# Designing a minibinder for a bacterial pyrophosphokinase

The target is 2-amino-4-hydroxy-6-hydroxymethyldihydropteridine pyrophosphokinase from Rhodospirillales.

Target sequence: MIYLAIGSNLPTIEYGGARDNCEAALEQLERVGISVLKRSRWYITAPLPASEQPDYVNGAAACRSDLSPHDLLRACQEIELIMGRARSSDRNAARTIDIDIVDWDGVRISGPELEIPHPRLAERLFVLNPLRDIAPHWRHPVTGISIDDLLAALGDSQEISLYT

Starting binder: MKLSKEEREELAAREAAKRMVRLLKEAKELIEKKLKGGKEYRDIAKVLDQFAKNFKKLPKSERKEFARQFEAFVDGLIERYERQ

Folding the sequences together gives this model.
Amino acid sequence: MIYLAIGSNLPTIEYGGARDNCEAALEQLERVGISVLKRSRWYITAPLPASEQPDYVNGAAACRSDLSPHDLLRACQEIELIMGRARSSDRNAARTIDIDIVDWDGVRISGPELEIPHPRLAERLFVLNPLRDIAPHWRHPVTGISIDDLLAALGDSQEISLYT
Amino acid sequence: MKLSKEEREELAAREAAKRMVRLLKEAKELIEKKLKGGKEYRDIAKVLDQFAKNFKKLPKSERKEFARQFEAFVDGLIERYERQ
Repeated sequence: MIYLAIGSNLPTIEYGGARDNCEAALEQLERVGISVLKRSRWYITAPLPASEQPDYVNGAAACRSDLSPHDLLRACQEIELIMGRARSSDRNAARTIDIDIVDWDGVRISGPELEIPHPRLAERLFVLNPLRDIAPHWRHPVTGISIDDLLAALGDSQEISLYT
Repeated sequence: MKLSKEEREELAAREAAKRMVRLLKEAKELIEKKLKGGKEYRDIAKVLDQFAKNFKKLPKSERKEFARQFEAFVDGLIERYERQ
């Protein structure tokens, strides 16, 4: 099972608002042969670190693919590019769409361009909350800490709510 | 002369253990100083204990990466409670 994190905090002309961008990203994954088996609820999260950027819409997807880990990374980067990631005009650029590889069952990579599991996933409510929706029994593959324990340790330290 | 793979793993595991002890002490001192008990304190303390327990079970070859992930967790605690 492959776990992807999806985020957006800018509208697009083609797709709409941040939630519409996230939903379009899931459709783009399917179009390139990455099967989306489960999707989380959408969450509204404040930028971290705090900034003038708009709030994010964040979610996660459980996926399957025959791609290698590096080919999956390239596919995710291509979707980000197609969806207009390069359209930022500000110094503290908000992103049209971000697609990150959070974890991949049976895969451990520690390289300069790709790290699996994601090195900072255990400290991010905007990753862990959606991940719990799709994988409630998930444990951190390196530390063995349960997703519920990681969430409890973070508490309400980061501003996050369900998209309603 | 180069160290063998096993010798490098043993050195890395020793350094990881020292790092774990230092980080656990730092994290414990932080939450004792910044929190007045209650649910938040107990939740973090439980997770710190679980990290220590899981580290002791690991083969030496996996300890370096574990300590790195734990350091990221402790860095998050420091940012949350010592920032500002």

Every structure and every effect on binding described here is computed rather than measured.

## 1. F66Y

Phe66, on the binder's third helix, rests against the target's loop residues Val142 and Thr143. What happens when its ring gains a hydroxyl?

Prediction: Binding is reduced, and the starting design remains the parent, the design on which the next variant is built. The variant cannot be placed reliably on the target. A hydroxyl may be costly to bury against these side chains.

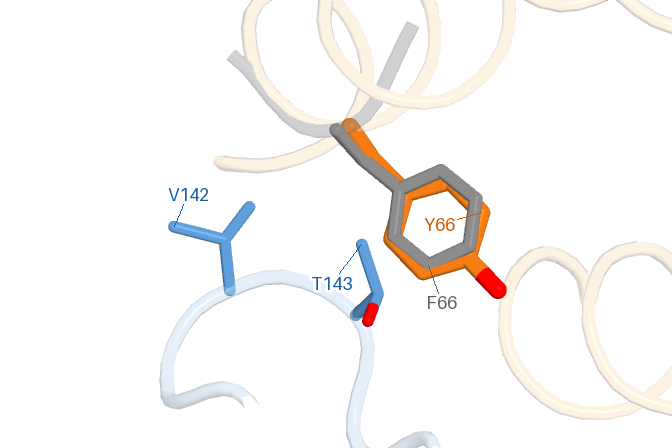
F66Y beside the target's Val142 and Thr143, with the old side chain gray, the new one orange and target residues blue. The close-ups each come from a single predicted structure, whose polar contacts are dashed; the text goes by what most predictions agree on, which may be fewer bonds.

## 2. F51E and R80K

The binder's Phe51, on helix 2, lies against the target's Thr143 and Ile145. Its Arg80, on helix 3, touches Leu154 and hydrogen-bonds to Ser157 and the Ala153 backbone. How do glutamate and lysine fare in their places?

Prediction: Together they greatly reduce predicted binding, leaving no dependable pose. A charge against Ile145 is a plausible cause, but the two substitutions are not tested separately.

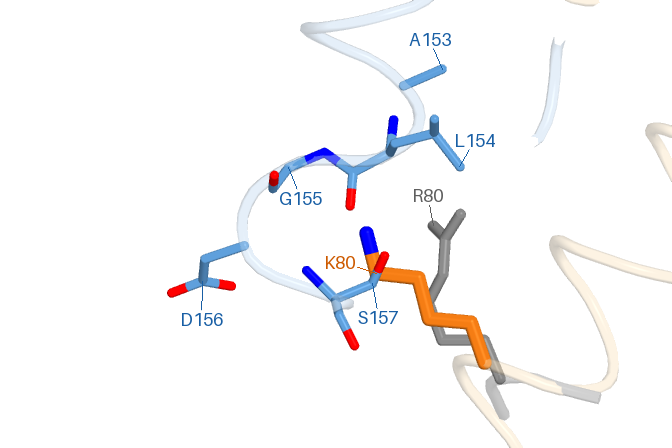
R80K, overlaid on the parent's pose, near target residues Ala153, Leu154 and Ser157.

## 3. Q69K

Gln69, on binder helix 3, meets the target's His140, Val142 and Thr143. Does lysine suit this loop?

Prediction: Binding is sharply reduced, and the variant's position on the target is uncertain. A flexible, charged chain may be poorly accommodated where a neutral amide sat.

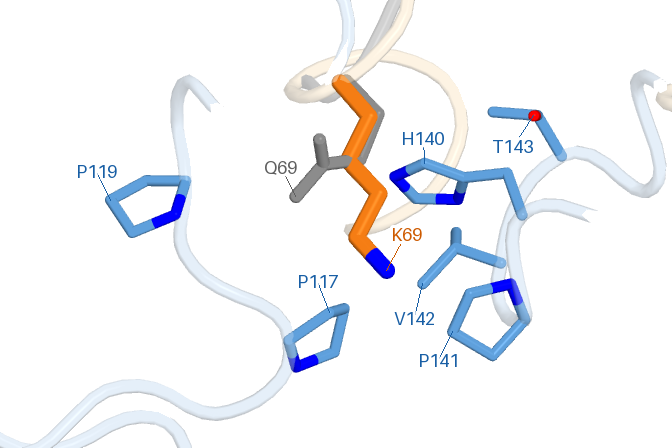
Q69K, overlaid on the parent's pose, with the target's His140, Val142 and Thr143.

## 4. F73I

The ring of Phe73, on binder helix 3, touches Ala153 in a target helix. Can isoleucine do the same job?

Prediction: A large reduction in binding is computed, with no trustworthy complex. Isoleucine is hydrophobic too, but probably lacks the reach and breadth to cover this surface.

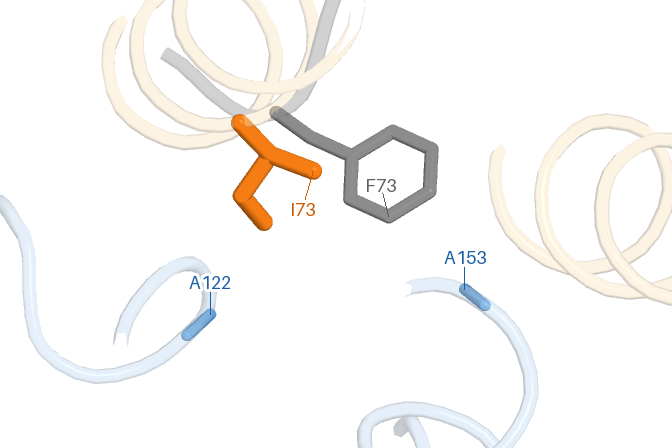
F73I with target residues Ala122 and Ala153.

## 5. R68Q

Arg68, on binder helix 3, forms a salt bridge with the target's Glu115. What follows if neutral glutamine replaces it?

Prediction: Modelled binding is reduced, and no clear pose emerges. Glutamine cannot pair charges with Glu115, so the salt bridge likely helps hold the binder in place.

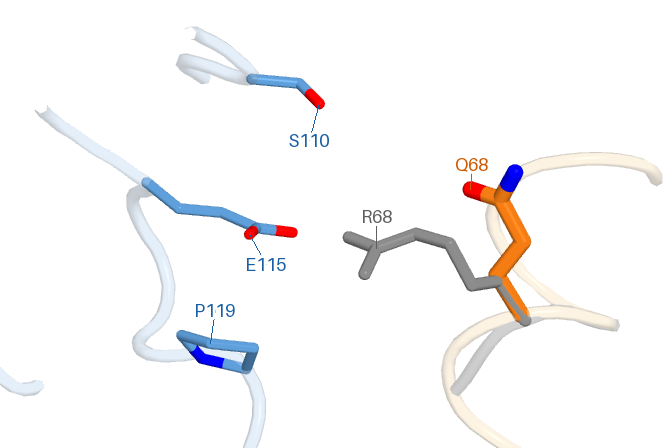
R68Q near the target's Ser110, Glu115 and Pro119.

## 6. V47F

Val47, on binder helix 2, sits against Asp149 and Ala153 of a target helix. What does a phenylalanine ring do here?

Prediction: It reduces expected binding severely, and the complex is no longer well defined. The ring may be too bulky for the gap between the helices.

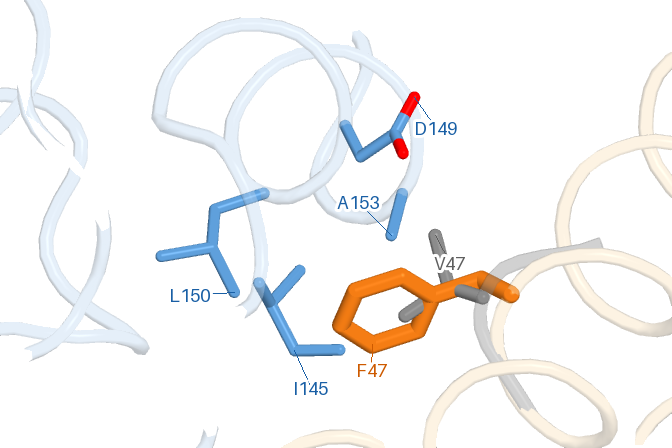
V47F, overlaid on the parent's pose, among the target's Ile145, Asp149, Leu150 and Ala153.

## 7. D43I and A72I

The binder's Asp43, on helix 2, touches the target's Ala152, while its Ala72, on helix 3, only grazes Pro119 and Glu123. What if both become isoleucine?

Prediction: Binding is greatly improved, and this variant becomes the parent. Ile43 keeps the Ala152 contact, and Ile72 leans against Glu123. Elsewhere, the binder's Ile44 leaves Ala153 and its Lys46 loses a salt bridge to Asp149. Ile43 may suit the nonpolar alanine better than a carboxylate does, and Ile72 may fill a gap, but neither can be credited alone.

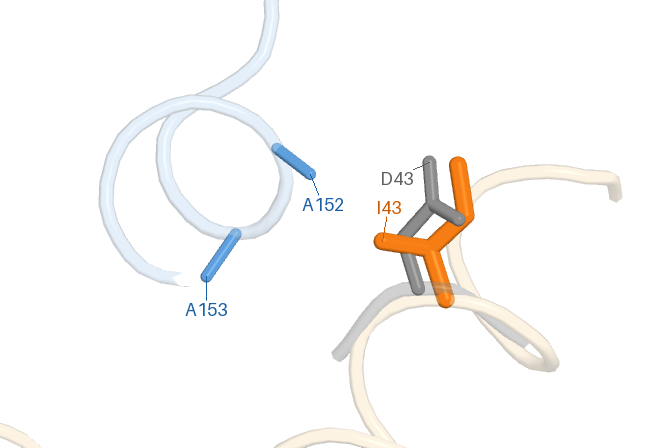
D43I beside the target's Ala152 and Ala153.

## 8. F73W

Phe73 of the binder still meets the target's Ala153. How does the larger tryptophan compare?

Prediction: The substitution improves computed binding and is carried forward. Trp73 reaches the target's Ala122, while the binder's Ile44 regains Ala153 and its Ile72 now touches Pro119. Given the isoleucine result, this position seems to reward a broad aromatic surface.

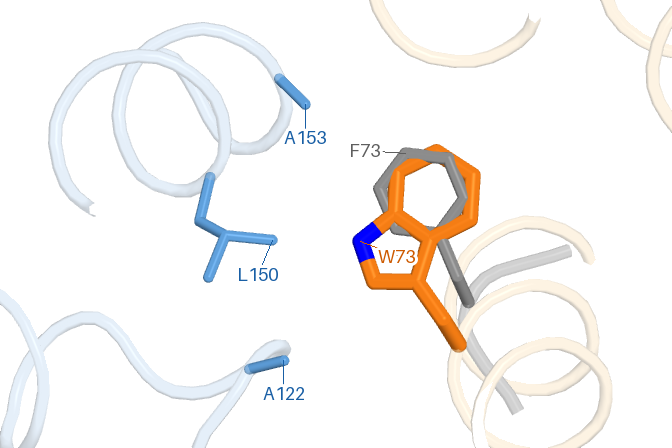
F73W among target residues Ala122, Leu150 and Ala153.

## 9. Q69H

In the current parent, Gln69 contacts the target's His140 and Val142. What does histidine make of these neighbors?

Prediction: Binding is improved, so His69 joins the parent. It keeps both contacts, and the binder's Ile72 adds one with the target's Arg120. A flat, mostly neutral ring may fit the loop more snugly than glutamine or lysine, though its unchanged partners do not establish this.

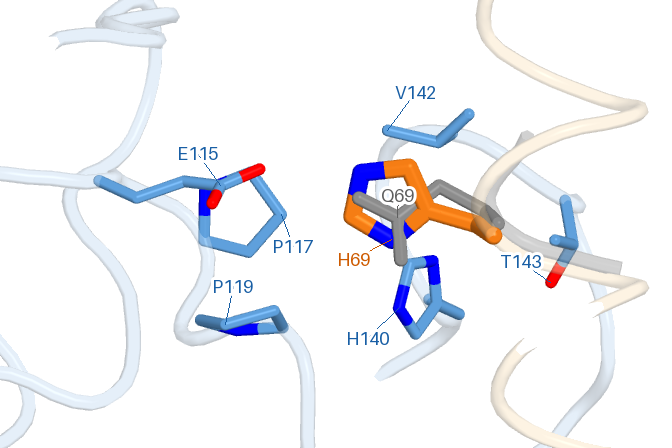
Q69H with the target's His140, Val142 and Thr143.

## 10. E40Q

Glu40, on binder helix 2, has no lasting contact with the target. Does exchanging its acid for an amide matter?

Prediction: Binding is essentially unchanged, and the parent keeps Glu40. Gln40 hydrogen-bonds to the backbone of the target's Ala152 and Ala153, but these bonds may merely replace ones made with water.

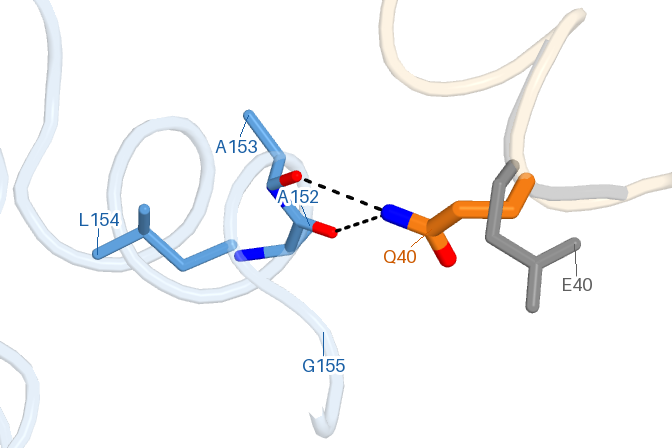
E40Q near target residues Ala152 through Gly155.

## 11. I72P

The binder's Ile72 now lies against the target's Pro119 and Arg120. What is the effect of proline?

Prediction: Expected binding is heavily reduced, with no reliable pose. Proline lacks the backbone NH that a helix uses for hydrogen bonding, so it probably distorts helix 3 as well as giving up isoleucine's reach.

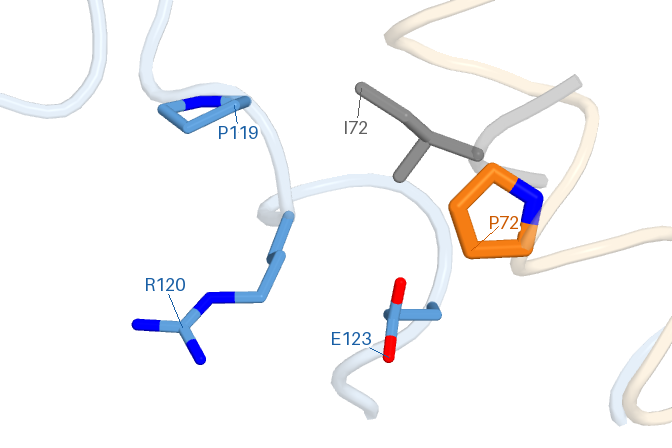
I72P beside the target's Pro119, Arg120 and Glu123.

## 12. V47A and I72V

The binder's Val47 touches the target's Asp149 and Ala153, and its Ile72 touches Pro119 and Arg120. What happens when both shrink, to alanine and valine respectively?

Prediction: The pair brings a steep reduction in modelled binding. Ala47 only brushes Ala153, and Val72 keeps Arg120 but loses Pro119. Looser packing is the likely cause, although each substitution's share is unknown.

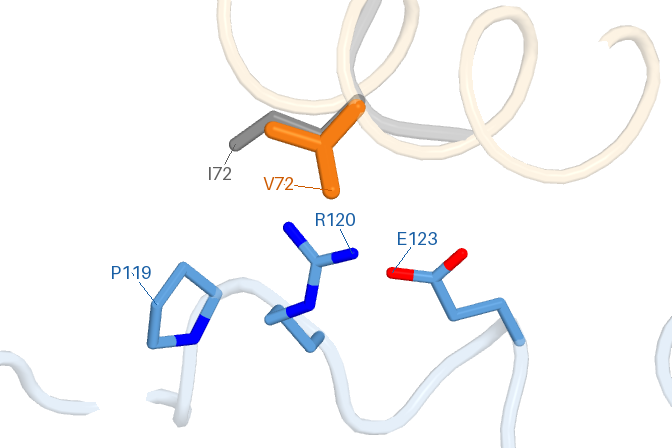
I72V with target residues Pro119, Arg120 and Glu123.

## 13. Q50K

Gln50, on binder helix 2, rests against the target's Ile145. How does a positive charge fare here?

Prediction: Binding stays about the same, and Gln50 is retained. Lys50 leaves Ile145 for a salt bridge with the target's Asp149. The gain and the loss may cancel.

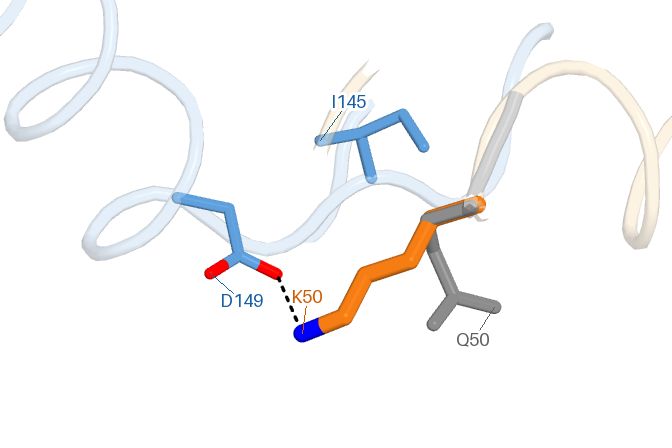
Q50K with the target's Ile145 and Asp149.

## 14. H69S

The binder's His69 sits against the target's His140 and Val142. Can a small, polar serine stand in for it?

Prediction: Computed binding is much reduced. Ser69 makes only glancing contact with His140, Val142 and Thr143, and the binder shifts: its Trp73 loses Ala122, while its Arg80 gains a hydrogen bond to the Ala153 backbone. Serine seems too short to brace the binder against this loop.

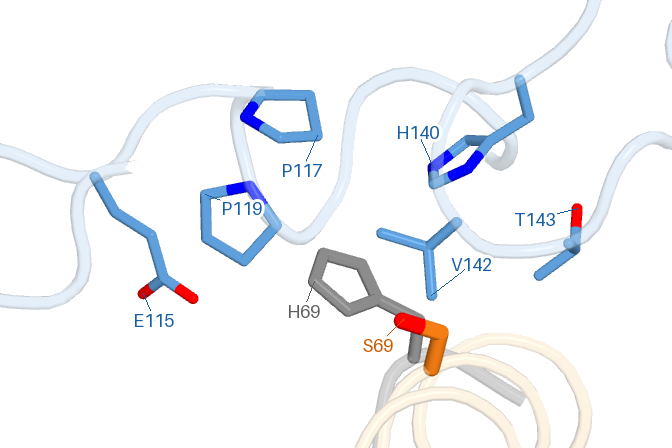
H69S near the target's His140, Val142 and Thr143.

## 15. R80P

Arg80, near the binder's C-terminus, now touches only the target's Leu154. What does proline do at this point in helix 3?

Prediction: There is little change in binding, and the parent stands. Pro80 makes no persistent target contact, and the binder's Glu65 loses Val142. However, its Phe51 gains Leu150, and its Trp73 touches Glu123 and hydrogen-bonds to the Ala122 backbone. These gains may compensate, and a proline near a helix end probably disturbs less than one at position 72.

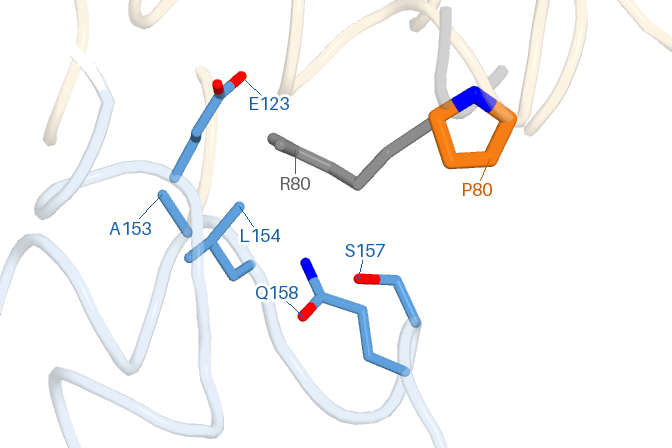
R80P near target residues Ala153, Leu154 and Ser157.

## 16. K46R

The binder's Lys46, on helix 2, has had no stable target contact since variant 7. Does arginine make a difference?

Prediction: Binding is about level with the parent's, so Lys46 stays. Arg46 forms a salt bridge with the target's Asp149, but an ion pair exposed to water may be worth little.

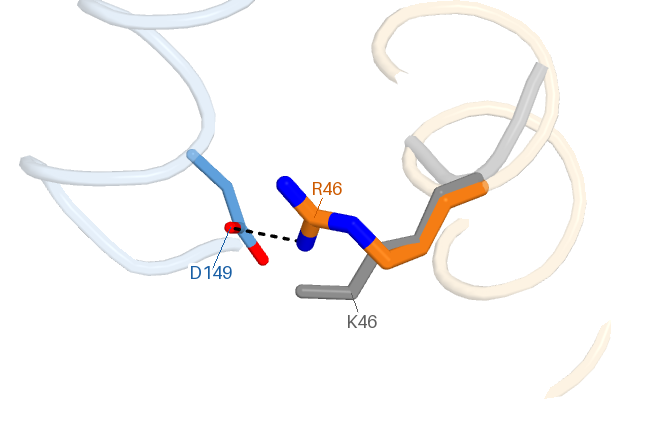
K46R with the target's Asp149.

## 17. F66H

The binder's Phe66 still covers the target's Val142 and Thr143. How does histidine's ring compare?

Prediction: Histidine reduces predicted binding drastically. His66 reaches the same two residues, but the pose moves and the binder's Arg80 loses Leu154. Taken with the tyrosine result, this suggests that the site prefers a wholly nonpolar ring.

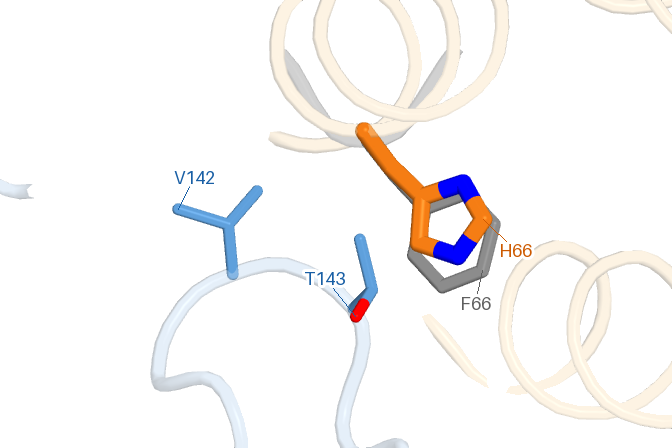
F66H beside the target's Val142 and Thr143.

## 18. F51Y

The binder's Phe51 contacts the target's Thr143 and Ile145. What does an added hydroxyl do on this ring?

Prediction: Modelled binding is effectively unchanged, and Phe51 is kept. Tyr51 preserves both contacts, while the binder's Arg80 picks up Ser157 and a hydrogen bond to the Ala153 backbone. The hydroxyl presumably finds more room or water here than at position 66.

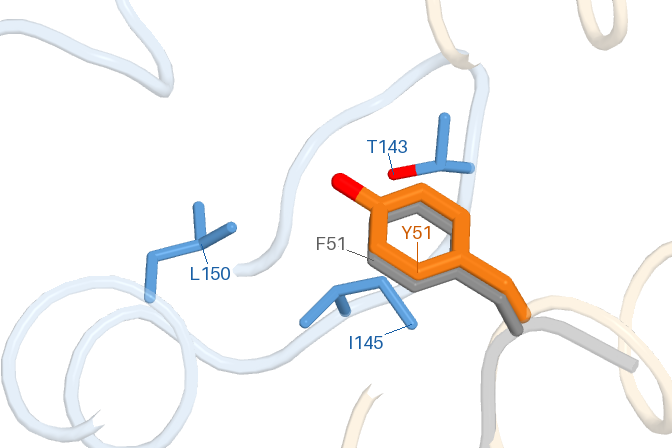
F51Y among the target's Thr143, Ile145 and Leu150.

## What this target asks of a binder

The best design is variant 9, which carries D43I, Q69H, A72I and F73W. Its predicted binding is greatly improved over the start, and its interface is modelled with confidence.

Final binder: MKLSKEEREELAAREAAKRMVRLLKEAKELIEKKLKGGKEYRIIAKVLDQFAKNFKKLPKSERKEFARHFEIWVDGLIERYERQ

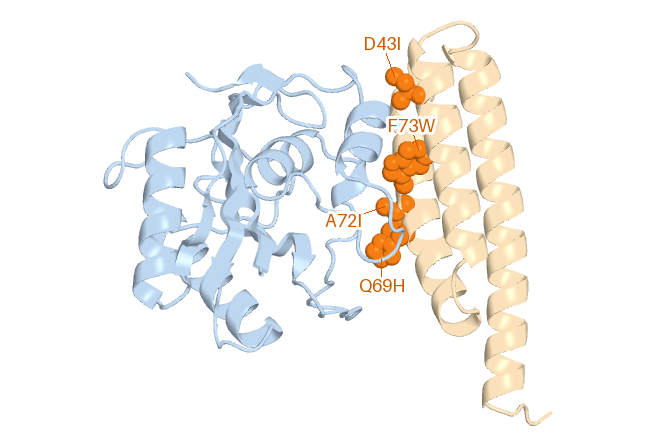
The final complex, with the target pale blue, the binder pale orange and side chains that differ from the start as orange spheres.

On binder helix 3, the predictions favor a nonpolar phenylalanine at 66 and a histidine at 69, both against the target's His140–Thr143 loop. They also favor a broad tryptophan at 73, spanning Ala122 and Ala153, and a positive Arg68 paired with Glu115. Isoleucine at 72, against Pro119 and Arg120, and at 43, against Ala152, is favored as a pair.

On helix 2, the predictions support a compact valine at 47, facing the target's Asp149 and Ala153, and either phenylalanine or tyrosine at 51, over Thr143 and Ile145. The binder's Asn54 also hydrogen-bonds to the Thr143 backbone, though its importance is untested.

The predictions disfavor polar rings at 66, lysine or serine at 69, glutamine at 68, proline at 72, isoleucine at 73 and phenylalanine at 47. Shrinking 47 and 72 together, or combining F51E with R80K, is also costly. New hydrogen bonds or salt bridges from positions 40, 46 and 50 bring no clear predicted gain, and position 80 tolerates proline in the final design. Overall, the predictions favor closely fitted, largely nonpolar contacts, supported by the salt bridge to the target's Glu115.